Engineering a minibinder against an ATPase

The target was an ATPase, with the sequence: MEIKTFGDLIDWTRQLHAHLAECLAHCANQHEEERAQMLLNYLSLHEAEMQRVIASFEGTASVNVLHTYVYDYLSHQPIRSHRTCDAPYSTLGADAICKEVLDFHDQAISLYRSLIGRAEIREAKELLETLLDLEEHEAMRLSRQTERMHDI

The starting binder had the sequence: SVGLRVLVAFSKELNDRQLERFKELIRERIEDPEDAEEFIRLAEKLRNGGTLTEEEYERLGRLVDKYFDDDIGSQIDFAVAVRAADR

A model of the two together, with the target as the first chain:
């Protein structure tokens, strides 16, 4: 495990979203159905925006918070990632694509809630709460935006 | 907005038949002719390889927010209808 500080945690989280954006765009190029291609590109752009927002949180976090050590925060609860192209996005229908992306966000939400419950440093807890709020807000927004696509 | 980015990327890929269908659908959706023609002008500029200024992006974004629901399904359905013109 290479995550030692909250700065490392933020970078790791940002990289997960960036990787998902790349995977979704790659799979969009391979998908045969137009609606699914466009959905994959939309979700790719959304994940790319999330990585930029997470990067901005890193830019506003105090140096003391970024250099604070985290012990075993992630070693016992890894996010089951769809960051590789092993997930079959290129063959999934729109409903299944939405479910997989929302499942990724649900896993991130669960992770941040677990870490918040164990955080002892106020500034670190506030950072985790900011990341949780971001994930929850975007999961609710994605669910609403894709509500009419569940049956295609 | 993310919906705007989908429309921008889509606009760059239109052939001539699809562009004419796009214009028809925009004029049907946007009853205000000044808004409709501005939307069309910006999309055509992108399709022809132009780069929008920051002001033009802001204007296009306001037009998208005003006339398109924040529902990606309906935005995708619009794009599919435009692309079907080539078939």
């Amino acid at each position: 495990m290479e995550i030692k500080t909250f700065g490392d945690l933020i970078d790791w989280t940002r990289q997960l979203h960036a990787h998902l954006a790349e995977c979704l765009a790659h799979c969009a190029n391979q998908h045969e159905e137009e609606r699914a291609q466009m959905l994959l590109n939309y979700l790719s752009l959304h994940e790319a925006e999330m990585q930029r927002v997470i990067a901005s949180f890193e830019g506003t976090a105090s140096v003391n918070v970024l250099h604070t050590y985290v012990y075993d925060y992630l070693s016992h609860q890894p996010i089951r990632s769809h960051r590789t192209c092993d997930a079959p996005y290129s063959t999934l229908g729109a409903d299944a694509i939405c479910k997989e992306v929302l499942d990724f966000h649900d896993q991130a939400i669960s992770l941040y809630r677990s870490l918040i419950g164990r955080a002892e440093i106020r500034e670190a807890k506030e950072l985790l709460e900011t990341l949780l709020d971001l994930e929850e807000h975007e999961a609710m927004r994605l669910s609403r935006q894709t509500e009419r696509m569940h049956d295609i | 907005s993310v919906g705007l980015r989908v429309l921008v990327a889509f606009s760059k890929e239109l052939n001539d038949r699809q562009l004419e269908r796009f214009k028809e659908l925009i004029r049907e959706r946007i009853e205000d002719p000044e808004d409709a023609e501005e939307f069309i002008r910006l999309a055509e500029k992108l399709r022809n390889g132009g780069t929008l200024t920051e002001e033009e992006y802001e204007r296009l974004g306001r037009l998208v927010d005003k006339y398109f629901d924040d529902d990606i399904g309906s935005q995708i359905d619009f794009a599919v209808a435009v692309r079907a013109a080539d078939r």

All structures and outcomes described here were predicted by computation, and none was measured in an experiment.

The first mutant carried the binder swaps Arg5Gly/Arg83Leu, in a loop and in helix 5. Neither arginine had assignable contacts, because the starting binder could not be placed reliably on the target. Predicted binding was reduced, so the starting design remained the template, the best design so far and the parent of the next mutant. The mutant could not be placed either, leaving the loss unexplained.

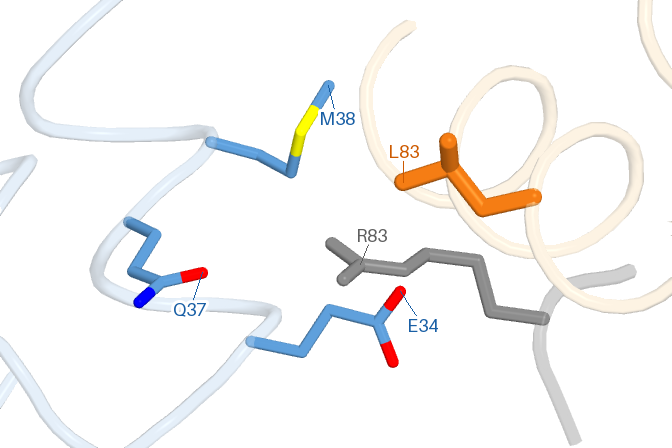
Arg83Leu near target Glu34, Gln37 and Met38, with the old side chain gray, the new one orange and target residues blue. These views use one predicted model apiece and draw its polar contacts as dashes; the description keeps to bonds found in a majority of the models.

Val6Phe changed a helix 1 residue whose contacts were likewise unknown. The result was a large predicted gain, and this mutant became the template. The binder now had a well-defined position, with Phe6 lying against target Met38, Tyr42 and Leu45. The aromatic ring probably covered this hydrophobic patch more fully than the small valine could.

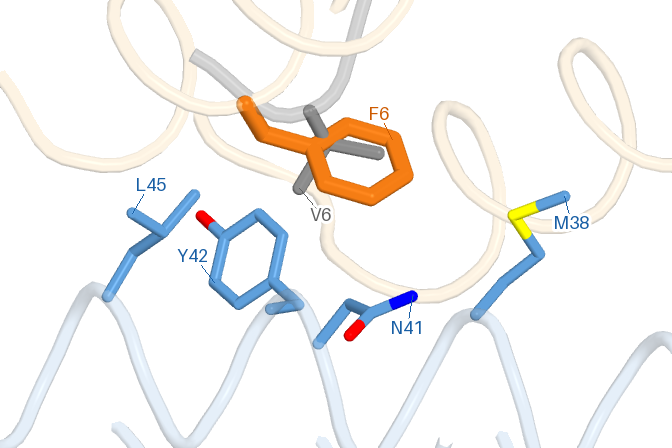
Val6Phe beside target Met38, Asn41, Tyr42 and Leu45.

Val2Ile/Ile72Asp/Ile76Met altered three nonpolar residues. Loop residue Val2 had touched target Tyr42, Leu45, His46 and Glu49. In helix 5, Ile72 had met target Tyr42 and Gln145, hydrogen bonding to the latter through its backbone, and Ile76 had met target Arg35, Met38, Leu39 and Met149. Predicted binding was greatly reduced, and the mutant was discarded. No reliable complex emerged. Burying a charged aspartate was a plausible cause, although the swaps were not separated.

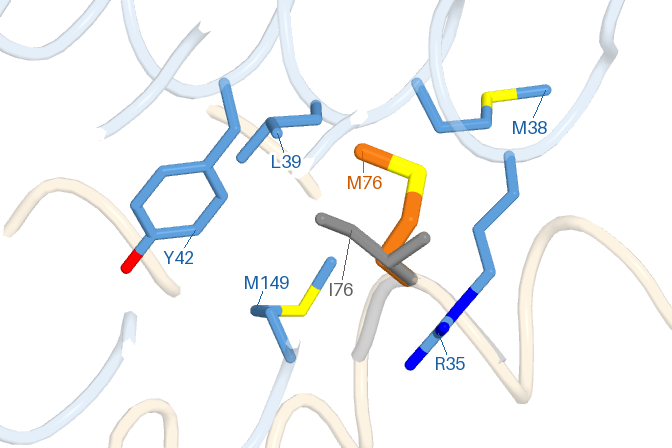
Ile76Met, superimposed on the template's pose, among target Arg35, Met38, Leu39 and Met149.

Ile72Leu/Gly73Ala replaced the same isoleucine and its neighbor, a glycine that only grazed target Gln145 and Met149. Predicted binding improved, and both swaps were kept. Leu72 retained contact with target Tyr42 and Gln145 and added Met149, while Ala73 rested against target Arg148, Met149 and Ile152. Fuller packing may have helped, as may alanine's greater preference for a helix, but neither swap could be credited alone.

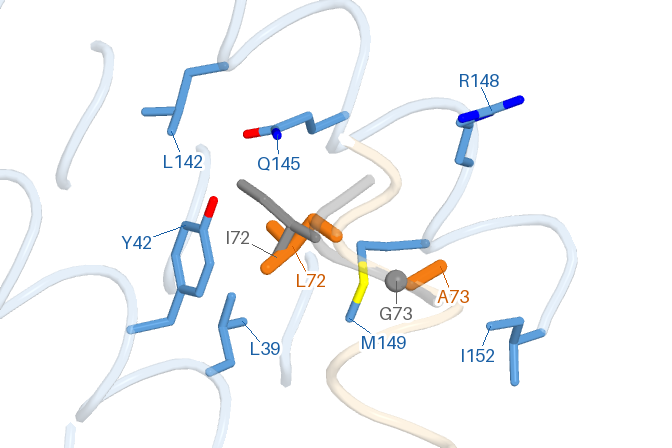
Ile72Leu/Gly73Ala with target Tyr42, Gln145, Arg148, Met149 and Ile152.

In Thr53Ser/Val80Ile, the loop threonine had made no lasting contact with the target, whereas Val80 in helix 5 had touched target Glu34 and Arg35. A predicted loss followed, and the template stood. Ile80 additionally reached target Met38, but binder Phe10 lost its contact with that methionine. The isoleucine may have disturbed nearby packing, though an effect of Ser53 could not be excluded.

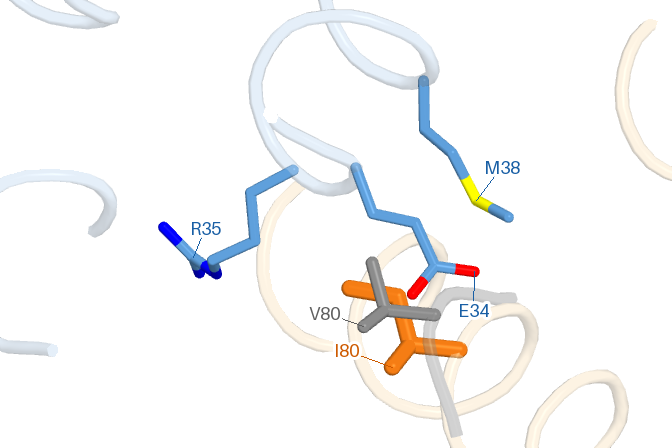
Val80Ile next to target Glu34, Arg35 and Met38.

Ala79Met/Val80Tyr changed that valine again, together with the adjacent alanine, which had touched target Met38. This pair improved predicted binding and entered the template. Both new residues kept their predecessors' partners, perhaps covering them better with longer side chains. Elsewhere, binder Asp70 settled against target Gln145, and binder Leu72 formed a backbone-to-backbone hydrogen bond with it. Binder Phe10 again parted from target Met38, so that separation alone was unlikely to explain the previous result.

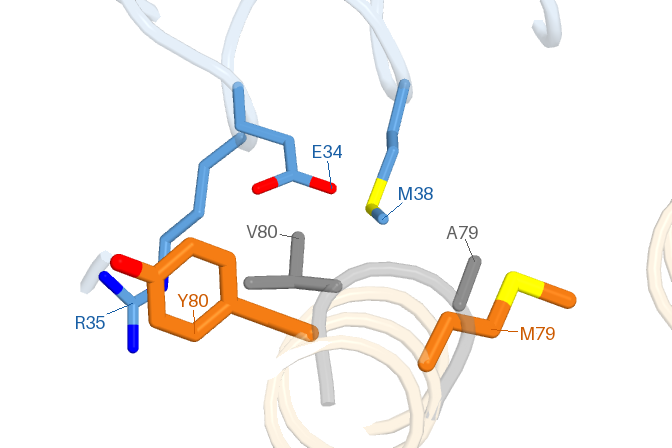
Ala79Met/Val80Tyr facing target Glu34, Arg35 and Met38.

Asp69Gln/Ile76Glu combined a loop position lacking a regular target partner with the isoleucine that lay against target Arg35, Met38, Leu39 and Met149. The predicted loss was large, and neither swap was retained. The binder could no longer be positioned with confidence. Glu76 was the likelier cause, since a carboxylate is costly to bury among methionine and leucine side chains, even with an arginine nearby.

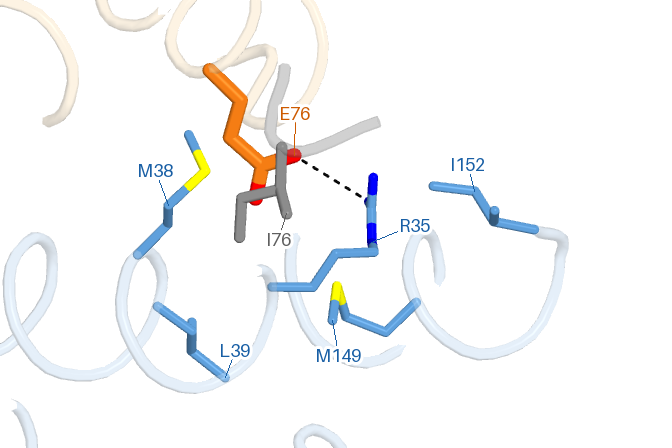
Ile76Glu among target Arg35, Met38, Leu39 and Met149.

Ala9Pro/Asn15Ser/Gly49Glu changed binder residues in helix 1, a loop and helix 3, none of which had consistently touched the target. Predicted binding was improved, and all three were carried forward. Only Pro9 reached the target, at Leu45. Binder Val2 left target Tyr42 and Leu45 for Met50 and Glu138, gaining a backbone hydrogen bond to Glu138, and binder Arg5 lost its salt bridge to target Glu49. Proline's rigid backbone may have redirected the N-terminal segment, but it was not tested alone.

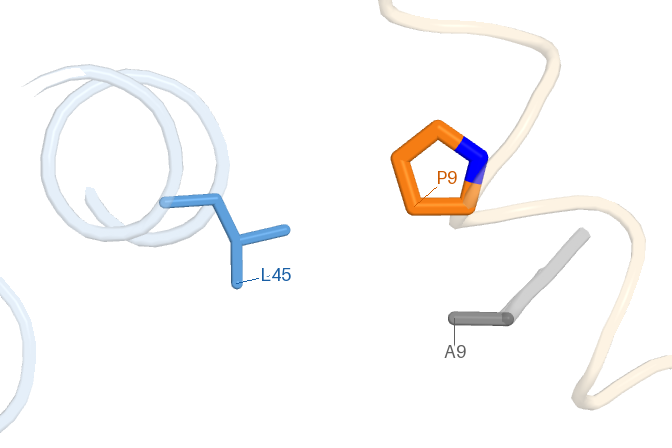
Ala9Pro beside target Leu45.

Asp77Tyr replaced a helix 5 aspartate that had formed a salt bridge with target Arg35. Predicted binding fell sharply, and the template kept its aspartate. The mutant had no dependable binding position. Tyrosine is bulky and uncharged, so the missing charge pair, crowding or both could have been responsible.

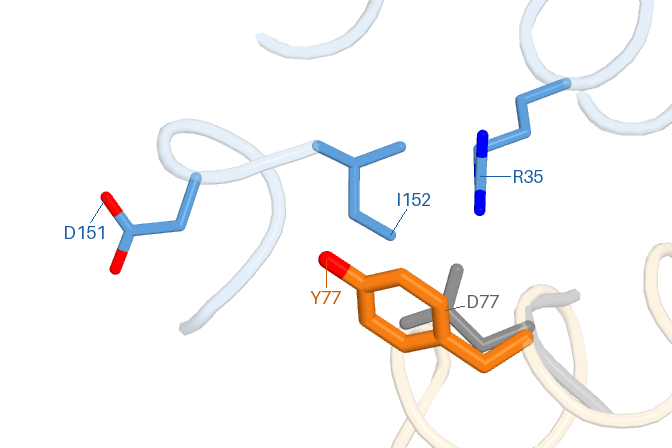
Asp77Tyr, overlaid on the template's pose, near target Arg35, Asp151 and Ile152.

The next mutant was Val2Ile/Leu72Asp. Val2 had contacted target His46, Glu49, Met50 and Glu138, and Leu72 had contacted target Tyr42, Gln145 and Met149. It was rejected with a large predicted loss, and its contacts could not be established. Charge at the nonpolar position 72 was again the suspect, but both Asp72 mutants also carried Ile2, so the effects remained entangled.

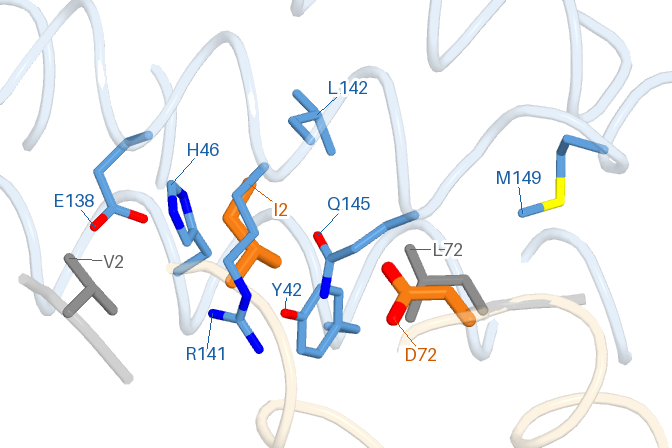
Val2Ile/Leu72Asp, placed on the template's pose, with target Tyr42, His46, Glu138, Gln145 and Met149.

Arg5Glu/Phe10Tyr exchanged a loop arginine that had brushed target Tyr42 and Arg141 and a helix 1 phenylalanine that, in this template, lay on target Met38 and Tyr42. Predicted binding was reduced, and the swaps were dropped. Glu5 touched target Leu45, while Tyr10 kept target Met38 and hydrogen bonded to Asn41 but left Tyr42. Binder Ile76 gained target Met38, and binder Val2 lost target Met50 and Glu138. The new contacts apparently did not repay those given up.

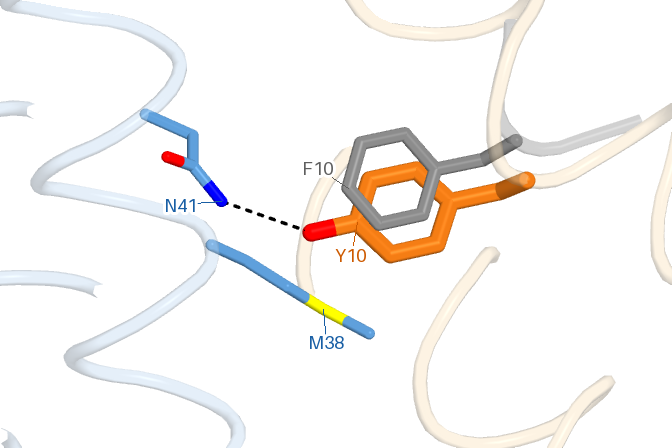
Phe10Tyr near target Met38 and Asn41, with the template superimposed on the mutant's pose.

In Phe6Val/Ile76Met, the phenylalanine had covered target Met38 and Tyr42, and the isoleucine had met target Arg35, Leu39 and Met149. Predicted binding was strongly reduced, leaving the template as it was. No trustworthy complex was obtained. Removing the ring probably weakened one hydrophobic anchor, while flexible methionine may have fitted the other site less snugly.

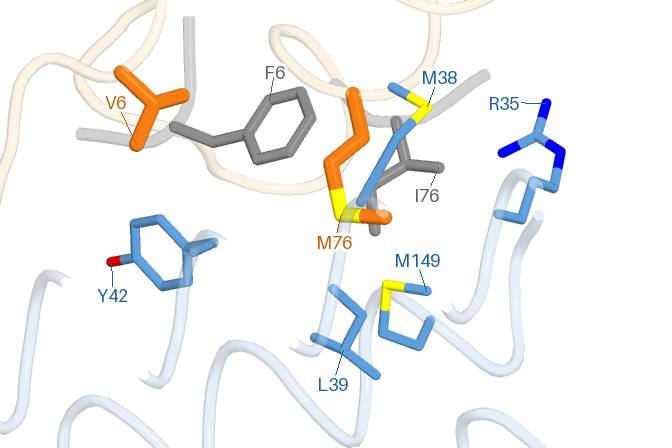
Phe6Val/Ile76Met with target Arg35, Met38, Leu39, Tyr42 and Met149.

Asp77Val returned to the aspartate paired with target Arg35. It caused a large predicted loss and was not kept. The binder again lacked a reliable placement. Because a small and a large neutral residue had fared alike, loss of the salt bridge was a better explanation than bulk.

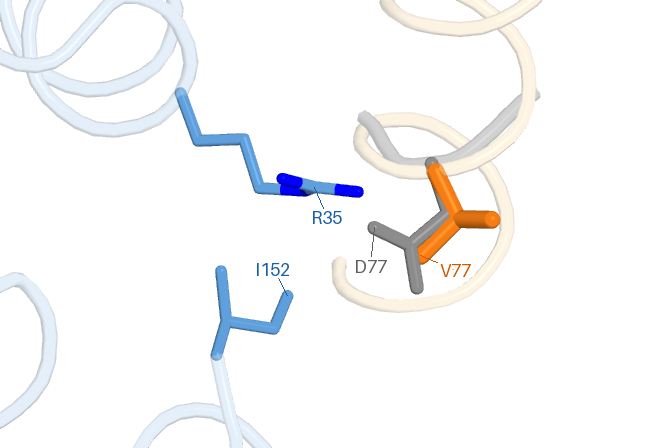
Asp77Val, overlaid on the template's pose, near target Arg35 and Ile152.

Phe6Val/Ser11Ile replaced the ring lying on target Met38 and Tyr42, along with a helix 1 serine that had no persistent target contact. Predicted binding was reduced, and the template was retained. Val6 reached only target Tyr42, and Ile11 found no partner. Binder Val2 slid back to target Tyr42 and Leu45, losing Glu49, Met50 and the hydrogen bond to Glu138, while binder Arg5 regained its salt bridge with target Glu49. Poorer hydrophobic coverage probably explained the loss. Its smaller size than with Phe6Val/Ile76Met suggested that Met76 had done harm of its own.

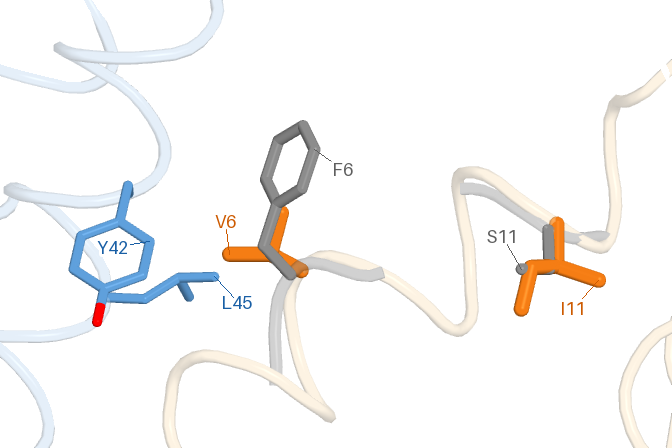
Phe6Val/Ser11Ile with target Tyr42 and Leu45, the template superimposed on the mutant's pose.

Ser1Arg/Leu72Tyr altered the terminal serine, which had lightly touched target His137 and Glu138, and the leucine seated against target Tyr42, Gln145 and Met149. A large predicted loss ruled this mutant out. Its position on the target was uncertain. Tyrosine may have been too large or polar for the leucine's site, although Arg1 could also have contributed.

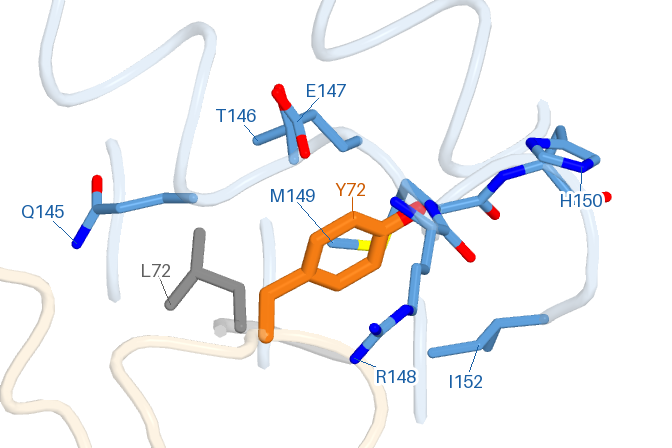
Leu72Tyr, placed on the template's pose, near target Gln145, Thr146, Arg148 and Met149.

Leu4Phe/Arg5His/Pro9Ala changed the N-terminal region. Loop residue Leu4 had lain against target Tyr42, Leu45 and His46, with backbone hydrogen bonds to Tyr42 and Arg141. Arg5 had grazed target Tyr42 and Arg141, and Pro9 had touched target Leu45. Predicted binding was greatly reduced, and the swaps were discarded. None of the new residues held a stable target contact. Binder Val2 traded target Met50 and Glu138 for Tyr42 and Leu45, and binder Ile76 gained target Met38. The segment seemed to have come unseated, though no single swap could be blamed.

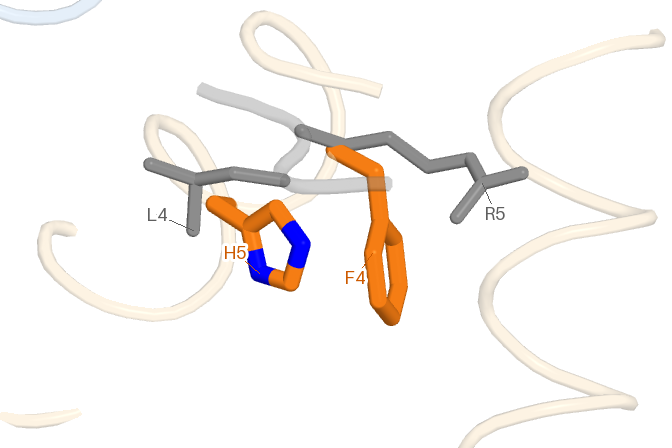
Leu4Phe/Arg5His, with the template superimposed on the mutant's pose and no target residue close enough to draw.

The best design overall carried Val6Phe/Ala9Pro/Asn15Ser/Gly49Glu/Ile72Leu/Gly73Ala/Ala79Met/Val80Tyr. It showed a large predicted gain over the start and a confidently modelled interface.

Its sequence was: SVGLRFLVPFSKELSDRQLERFKELIRERIEDPEDAEEFIRLAEKLRNEGTLTEEEYERLGRLVDKYFDDDLASQIDFMYAVRAADR

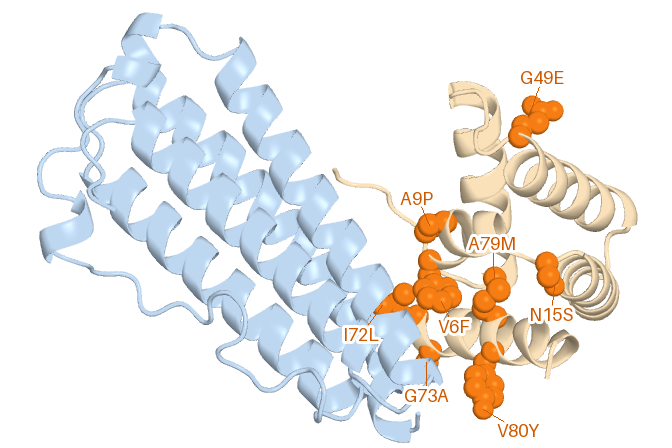
The final complex, with the target pale blue, the binder pale orange and side chains that differ from the start as orange spheres.

The predictions favored a binder that covered the target's hydrophobic surface around Met38, Leu39, Tyr42, Leu45 and Met149 with two elements. The binder's N-terminal region supplied an aromatic Phe6, the only gain traced to a single swap, supported by nonpolar Val2, Leu4, Pro9 and Phe10. Helix 5 supplied aliphatic Leu72 and Ile76, a small Ala73, and the larger Met79 and Tyr80. Complementary charges accompanied this packing: binder Asp77 paired with target Arg35, binder Asp70 with target Arg141, and binder Arg83 with target Glu34, although only the first pair was probed by single swaps.

The predictions disfavored removing the negative charge at binder position 77 or shrinking Phe6. On the less direct evidence of combined swaps, they also argued against acidic residues at 72 or 76, tyrosine at 72, methionine at 76, and changes that lifted Leu4 and Pro9 off the target.